Student: What is the target, and where does the binder sit?

Tutor: It is a VOC domain-containing protein from Sphingomonadaceae, possibly a single domain of it. The site spans strands and loops, mixing hydrophobic patches with charged residues. A 74-residue minibinder covers it with two helices and an aromatic tail. All structures and outcomes here are computed, not measured.

Student: The target sequence is: MLQQAKQRIDHLAIIVRSENFEAYVEKFSKILGVSFEDSIYAEDAGVRAALSWDSGLEIIAPLREEGRYWDRIQRFGEGCTVLVFGVDDIDEATARANNMGIATREWRFDPSYPWLRRFRSFRETKVEAFPPDFVMELTFSEIVPREPGDPEEMACALIEPLAS

The starting binder is: MKLTKEEAYDLIEKYEDLINALIRKLRKNGFNDPELLAQLEEAKAKQAEARRYYRRNFYPDGFDEDDLEDFFFF

Modelled complex:
Amino acid sequence: MLQQAKQRIDHLAIIVRSENFEAYVEKFSKILGVSFEDSIYAEDAGVRAALSWDSGLEIIAPLREEGRYWDRIQRFGEGCTVLVFGVDDIDEATARANNMGIATREWRFDPSYPWLRRFRSFRETKVEAFPPDFVMELTFSEIVPREPGDPEEMACALIEPLAS
Amino acid sequence: MKLTKEEAYDLIEKYEDLINALIRKLRKNGFNDPELLAQLEEAKAKQAEARRYYRRNFYPDGFDEDDLEDFFFF
């Protein structure tokens, strides 16, 4: 059963080249004794992912030779790329970072991704605490697993229509 | 044919299950199987179509093109 990370590491994202994706998913699964859900394709964002929801490991790969994930591999190689830190209150954590002069940006999620349905709430905020040549990115998360009896709709920063 | 929001989402999940099953089969058998690889690519394309249908019909004004460039999968 998934549990919400509170003031501790929620998960770690590892970026790999597309041709190595299946091999790394298998290798980590065997070495660590964990399973991955590797059906997550964000074709329009140019990325694929495999998540081990219980162990806190995410493996990502670019689908194309362009874009953010491709560029990170070209610059830094394969490896750990994002530390996702689970916080008690993401609005409070964001305010703390902003009060220090640190820019933040909440991730917006495409509601058509089926993995979102696993959660009552799924919020992540990029924390721009490091210079561009620092290999690690930091993200705050407030990710709350769905429980029996929870409403079908979830709280997350979905893509919404522009105000008219 | 028009689908309800729940039916469209169920279609996306069906293709997700198929993609997972194909990946497990490719991984378990240890062979480069061109037919299974072609089935996987078709399943991915069908899921993408279903996701586009879902977004277009139930979130018609929901995507800021600038935000799409910033989508990260974590």
């Amino acid at each position: 059963m998934l549990q919400q990370a509170k003031q501790r590491i929620d998960h770690l994202a590892i970026i790999v080249r597309s041709e190595n994706f299946e091999a790394y998913v298998e290798k980590f699964s065997k070495i660590l004794g964990v399973s991955f859900e590797d059906s997550i394709y964000a074709e329009d964002a140019g990325v694929r992912a495999a998540l081990s929801w219980d162990s806190g490991l995410e493996i990502i790969a670019p689908l194309r030779e362009e874009g953010r994930y491709w560029d990170r591999i070209q610059r830094f190689g394969e490896g750990c790329t994002v530390l996702v830190f689970g916080v008690d209150d993401i609005d409070e954590a964001t305010a703390r970072a902003n009060n220090m002069g640190i820019a933040t940006r909440e991730w917006r999620f495409d509601p058509s991704y089926p993995w979102l349905r696993r959660f009552r709430s799924f919020r992540e905020t990029k924390v721009e605490a490091f210079p561009p040549d620092f290999v690690m990115e930091l993200t705050f998360s407030e990710i709350v697993p769905r429980e029996p009896g929870d409403p079908e709709e979830m709280a997350c920063a979905l893509i919404e229509p522009l105000a008219s | 044919m028009k689908l309800t929001k729940e039916e469209a989402y169920d279609l996306i999940e069906k293709y997700e299950d198929l993609i997972n099953a194909l990946i497990r089969k490719l991984r378990k058998n240890g062979f480069n199987d061109p037919e299974l690889l072609a089935q996987l690519e078709e399943a991915k394309a069908k899921q993408a179509e279903a996701r586009r249908y879902y977004r277009r019909n139930f979130y018609p004004d929901g995507f800021d093109e600038d935000d799409l460039e910033d989508f990260f999968f974590f």

Each trial mutates the best binder so far, the reference. What does D64E do?

Tutor: It ranks worse. Binder loop residue D64 only grazes target L162. Glutamate keeps the charge and adds length, but the variant cannot be placed reliably, so the cause is unclear.

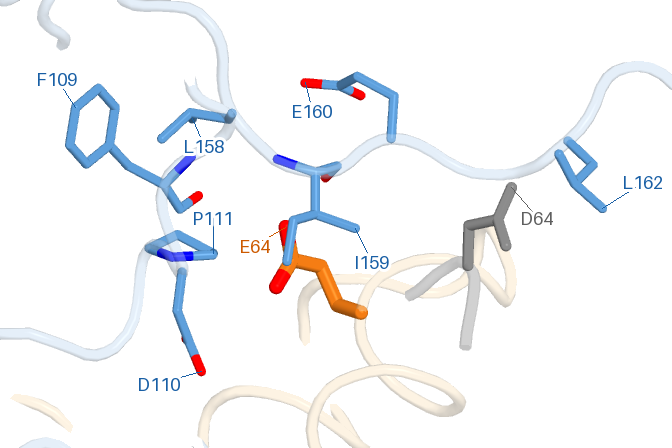
D64E overlaid on the reference pose near target I159 and L162, with the old side chain gray, the new one orange and target residues blue. These views use one predicted model apiece and draw its polar contacts as dashes; the discussion ignores those that don't recur across predictions.

Student: What about D10K/R55Q?

Tutor: Predicted binding is weaker. In the reference, D10 on binder helix 1 forms a salt bridge with target R117, and R55 on helix 2 pairs with target D44 and D110. Reversing one charge and removing the other probably spoils these pairings, though neither mutation is tested alone.

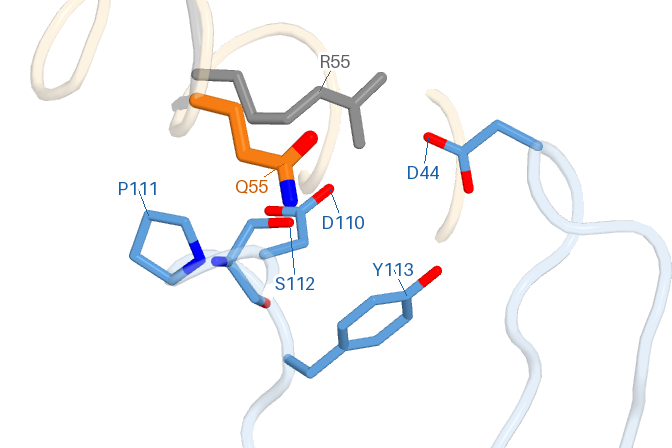
R55Q overlaid on the reference pose near target D44 and D110.

Student: And E16D?

Tutor: It scores below the reference. E16, on binder helix 1, lies against target S39 and P114. Aspartate is shorter and less suited to helices, and either could matter.

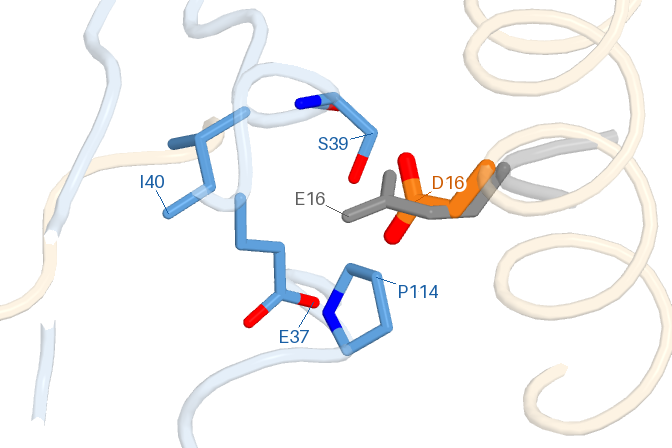
E16D overlaid on the reference pose near target S39 and P114.

Student: How does F63M fare?

Tutor: It ranks about the same and is not kept. Binder loop residue F63 rests on target D110, P111 and I159. Methionine may offer a similar hydrophobic surface, but its placement is uncertain.

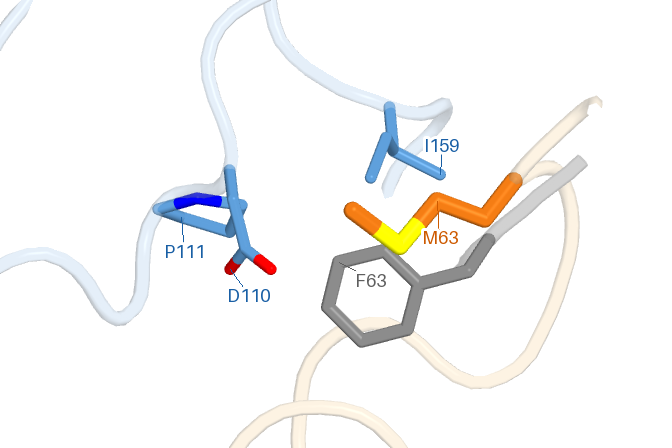
F63M with target D110, P111 and I159.

Student: What happens with F73W?

Tutor: It is predicted to bind worse. F73, in the binder's tail, nestles against target I40, V47, A49 and W115. Tryptophan may be too bulky for this hydrophobic patch, though no dependable pose confirms that.

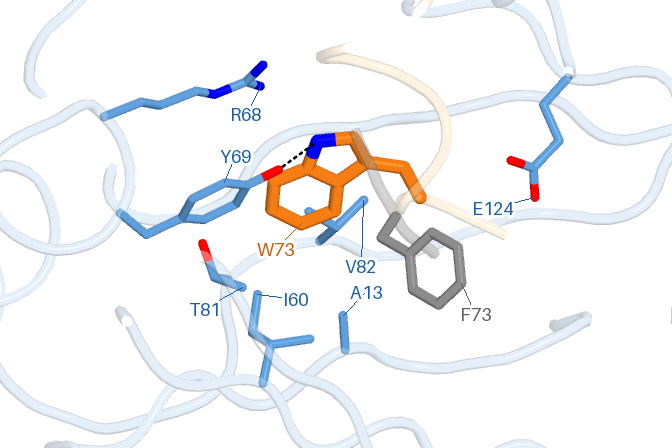
F73W with target I60, Y69 and V82.

Student: And I12Y?

Tutor: That ranks worse. I12, on binder helix 1, touches target P114. A compact aliphatic side chain plausibly fits against that proline more easily than a large ring does.

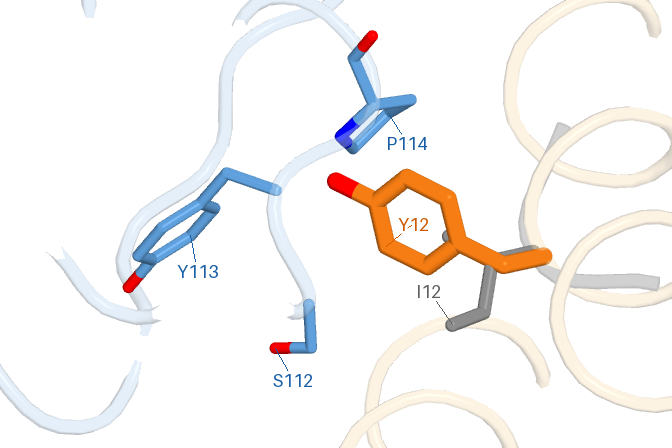
I12Y overlaid on the reference pose near target S112, Y113 and P114.

Student: What does Q47R/L68I do?

Tutor: The pair scores below the reference. Q47 on binder helix 2 only brushes target Y41 and P114, as binder loop residue L68 does target I159. Such faint contacts do not explain the drop.

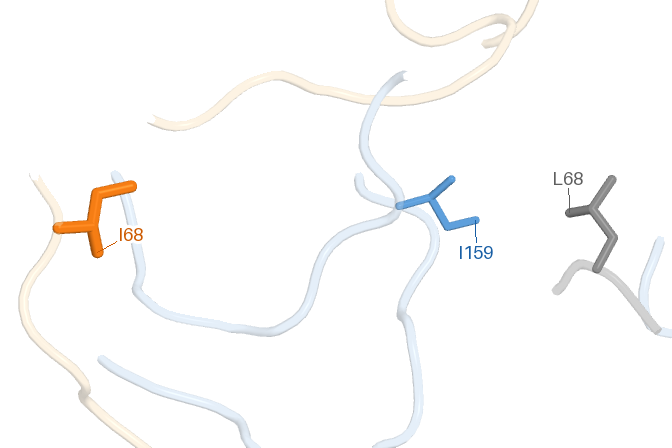
L68I overlaid on the reference pose near target I159.

Student: How about R51N/F73V?

Tutor: Predicted binding is weaker. R51, on binder helix 2, forms salt bridges with target D44 and D110 and hydrogen bonds with S112 and Y113. Asparagine lacks its charge and reach, while valine would cover less of the patch under binder F73. Either loss could be responsible.

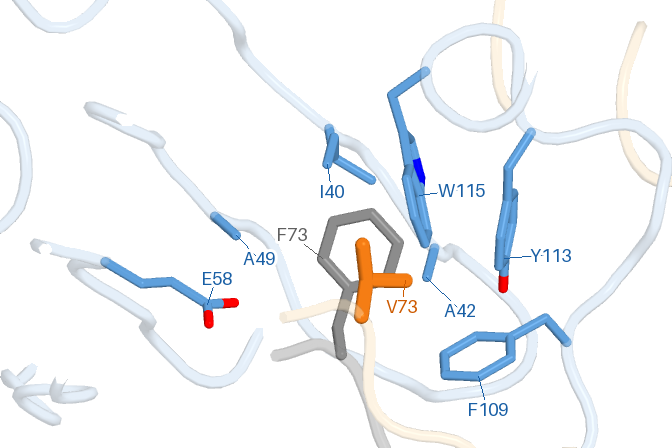
F73V with target I40, A49 and W115.

Student: And E16A?

Tutor: It ranks worse, leaving the starting design as the reference. Alanine suits helices, so this result and E16D together suggest that binder position 16 needs enough length to reach target S39 and P114.

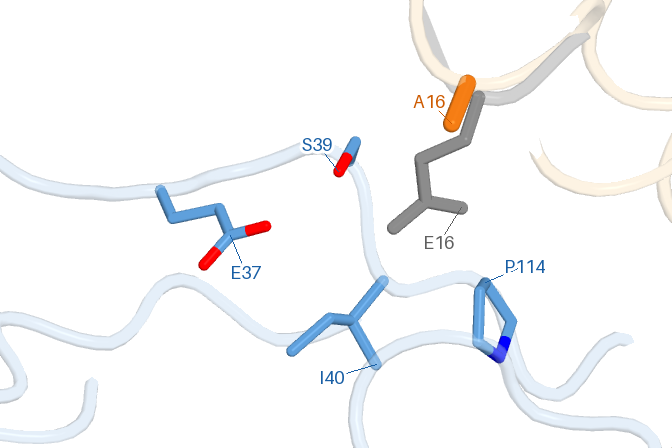
E16A overlaid on the reference pose near target S39 and P114.

Student: What comes of I23T?

Tutor: It is predicted to bind better and becomes the reference. On binder helix 1, I23 presses against target D38, whereas threonine just skims target S39 and R48. Removing a greasy group from beside a carboxylate may help. Binder R27 also gains a salt bridge with target E22.

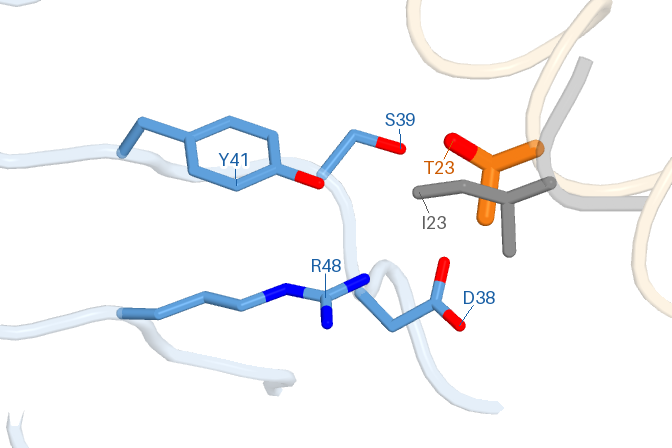
I23T with target D38, S39 and R48.

Student: What about Y59M?

Tutor: It scores below the new reference. Binder loop residue Y59 leans on target P111 and P161. Aromatic rings stack well on prolines, which methionine may not reproduce, although its position is unresolved.

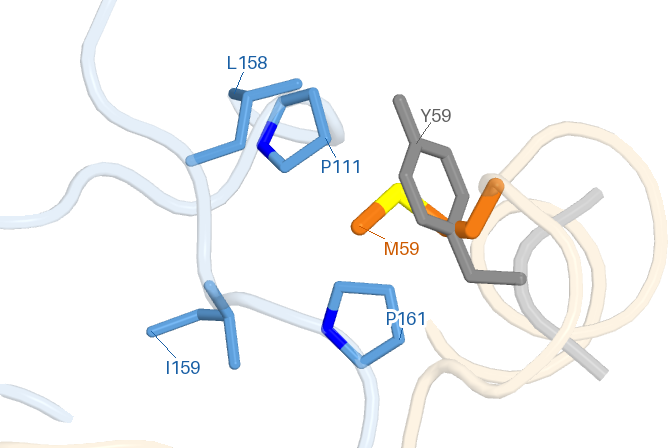
Y59M with target P111 and P161.

Student: And F71Y?

Tutor: It ranks far better and is carried forward. In the binder's tail, F71 contacts target A45, F109, D110, Y113 and I159, while tyrosine lies against R108 and I159. Neighboring binder F72 leaves target R68 and gains A42 and V47. The hydroxyl may favor a different seating of the tail, but the contacts do not fully explain so large a gain.

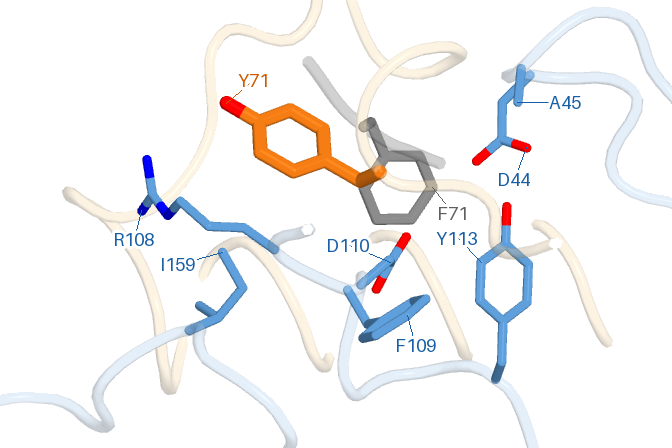
F71Y with target R108, F109 and I159.

Student: How does F31V/L40Q do?

Tutor: Predicted binding is far weaker. Binder loop residue F31 rests on target E22, and L40 on helix 2 grazes target Y41. Neither replacement holds a lasting contact, and binder D10 loses its salt bridge with target R117. Perhaps the original hydrophobic residues also support the binder's fold, but their effects cannot be separated.

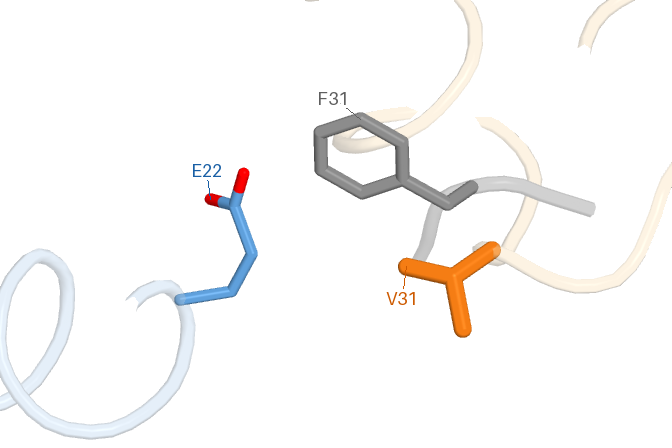
F31V with target E22.

Student: What does Y9F do?

Tutor: It scores about level, so tyrosine stays. Y9, on binder helix 1, hydrogen-bonds to the backbone of target Y113 and P114. Phenylalanine loses those bonds but still covers target S112, P114 and R117, suggesting that the ring matters more than the hydroxyl. Gains and losses elsewhere may also cancel.

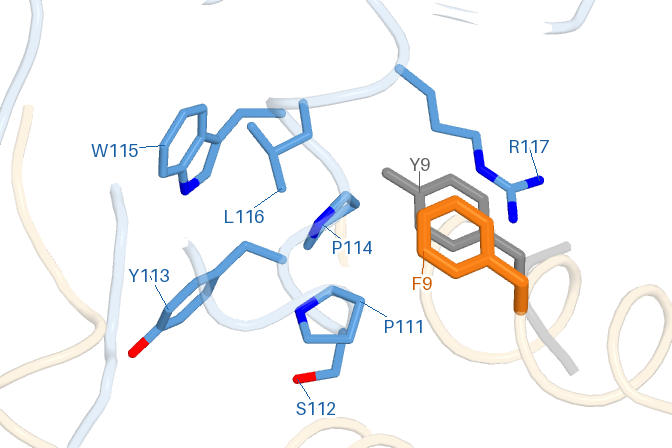
Y9F with target Y113, P114 and R117.

Student: And A48L/F72K?

Tutor: The pair ranks better, and both are kept. On binder helix 2, leucine reaches target D44, where alanine has no stable contact. In the tail, F72 sits on target I40, A42, V47, I60 and Y113. Lysine instead lies along target W107 and F109, forms a salt bridge with E124 and makes a backbone-to-backbone hydrogen bond with R108. Its hydrocarbon stem and charged tip seem well matched there, though A48L may share the credit.

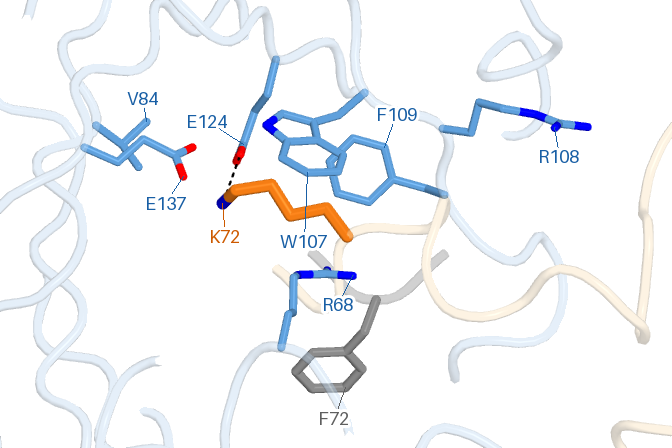
F72K with target W107, R108, F109 and E124.

Student: What about E69D/K72R?

Tutor: Predicted binding is about unchanged, and neither is kept. Binder R72 retains lysine's contacts and adds a salt bridge with target E137. Binder D69, also in the tail, keeps a backbone hydrogen bond to target R68 but loses glutamate's salt bridge with it. The two effects may offset each other.

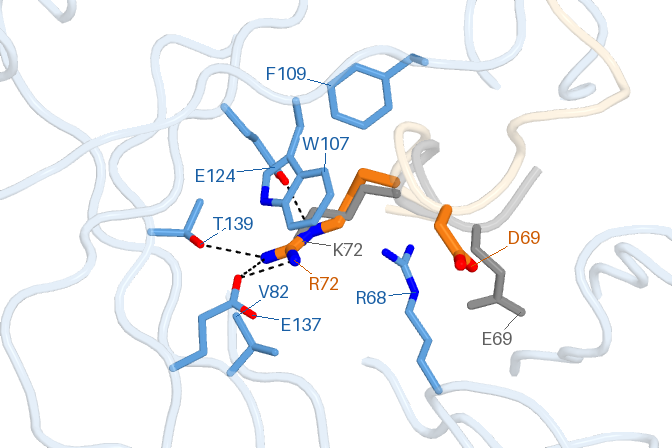
E69D/K72R with target R68, E124 and E137.

Student: How does E16Q/F74I fare?

Tutor: It scores above the reference and replaces it. Binder Q16 keeps glutamate's length and its contact with target P114, adding a hydrogen bond to the backbone of target S39. An amide can donate such a bond, unlike a carboxylate. At the binder's tip, I74 keeps a backbone hydrogen bond to target H11 and contacts with L51, E58 and W115, while giving up phenylalanine's packing against H11, W53 and F122. Either mutation could account for the gain.

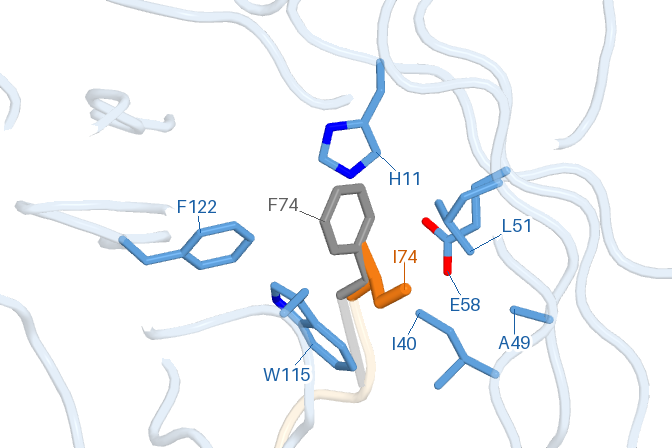
F74I with target H11, L51, E58 and W115.

Student: Which design is best overall?

Tutor: The one carrying E16Q/I23T/A48L/F71Y/F72K/F74I. It ranks far better than the start, and its interface is predicted with confidence.

Its sequence is: MKLTKEEAYDLIEKYQDLINALTRKLRKNGFNDPELLAQLEEAKAKQLEARRYYRRNFYPDGFDEDDLEDYKFI

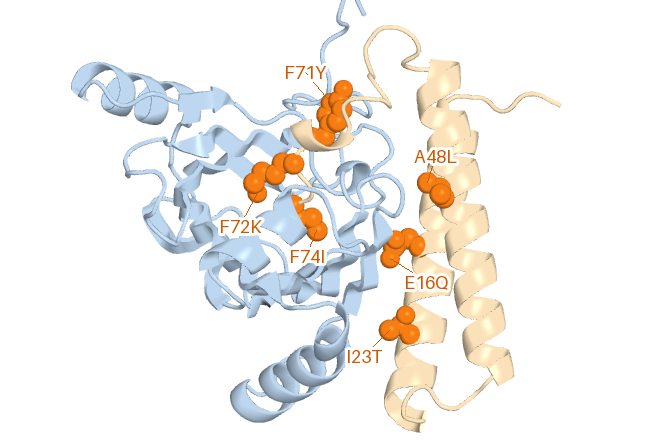
The final complex, with the target pale blue, the binder pale orange and side chains that differ from the start as orange spheres.

Student: So what does this target want from a binder?

Tutor: On helix 1, the predictions favor a ring at 9 and a compact hydrophobe at 12 against target P114, with acids at 10 and 13 facing target R117. Position 16 appears to need glutamine's reach, and 23 a small polar side chain near target S39. On helix 2, arginines at 51 and 55 pair with target D44 and D110, with leucine nearby at 48.

In the tail, they favor tyrosines at 59 and 71, a long positive side chain at 72 for target E124, phenylalanine at 73 against target I40, V47 and W115, and a hydrophobe at 74.

They argue against shortening 16, enlarging 12 or 73, disrupting the charge pairs, or changing binder F31 and L40 together. Preferences drawn from paired mutations, or from contacts alone, are the least certain.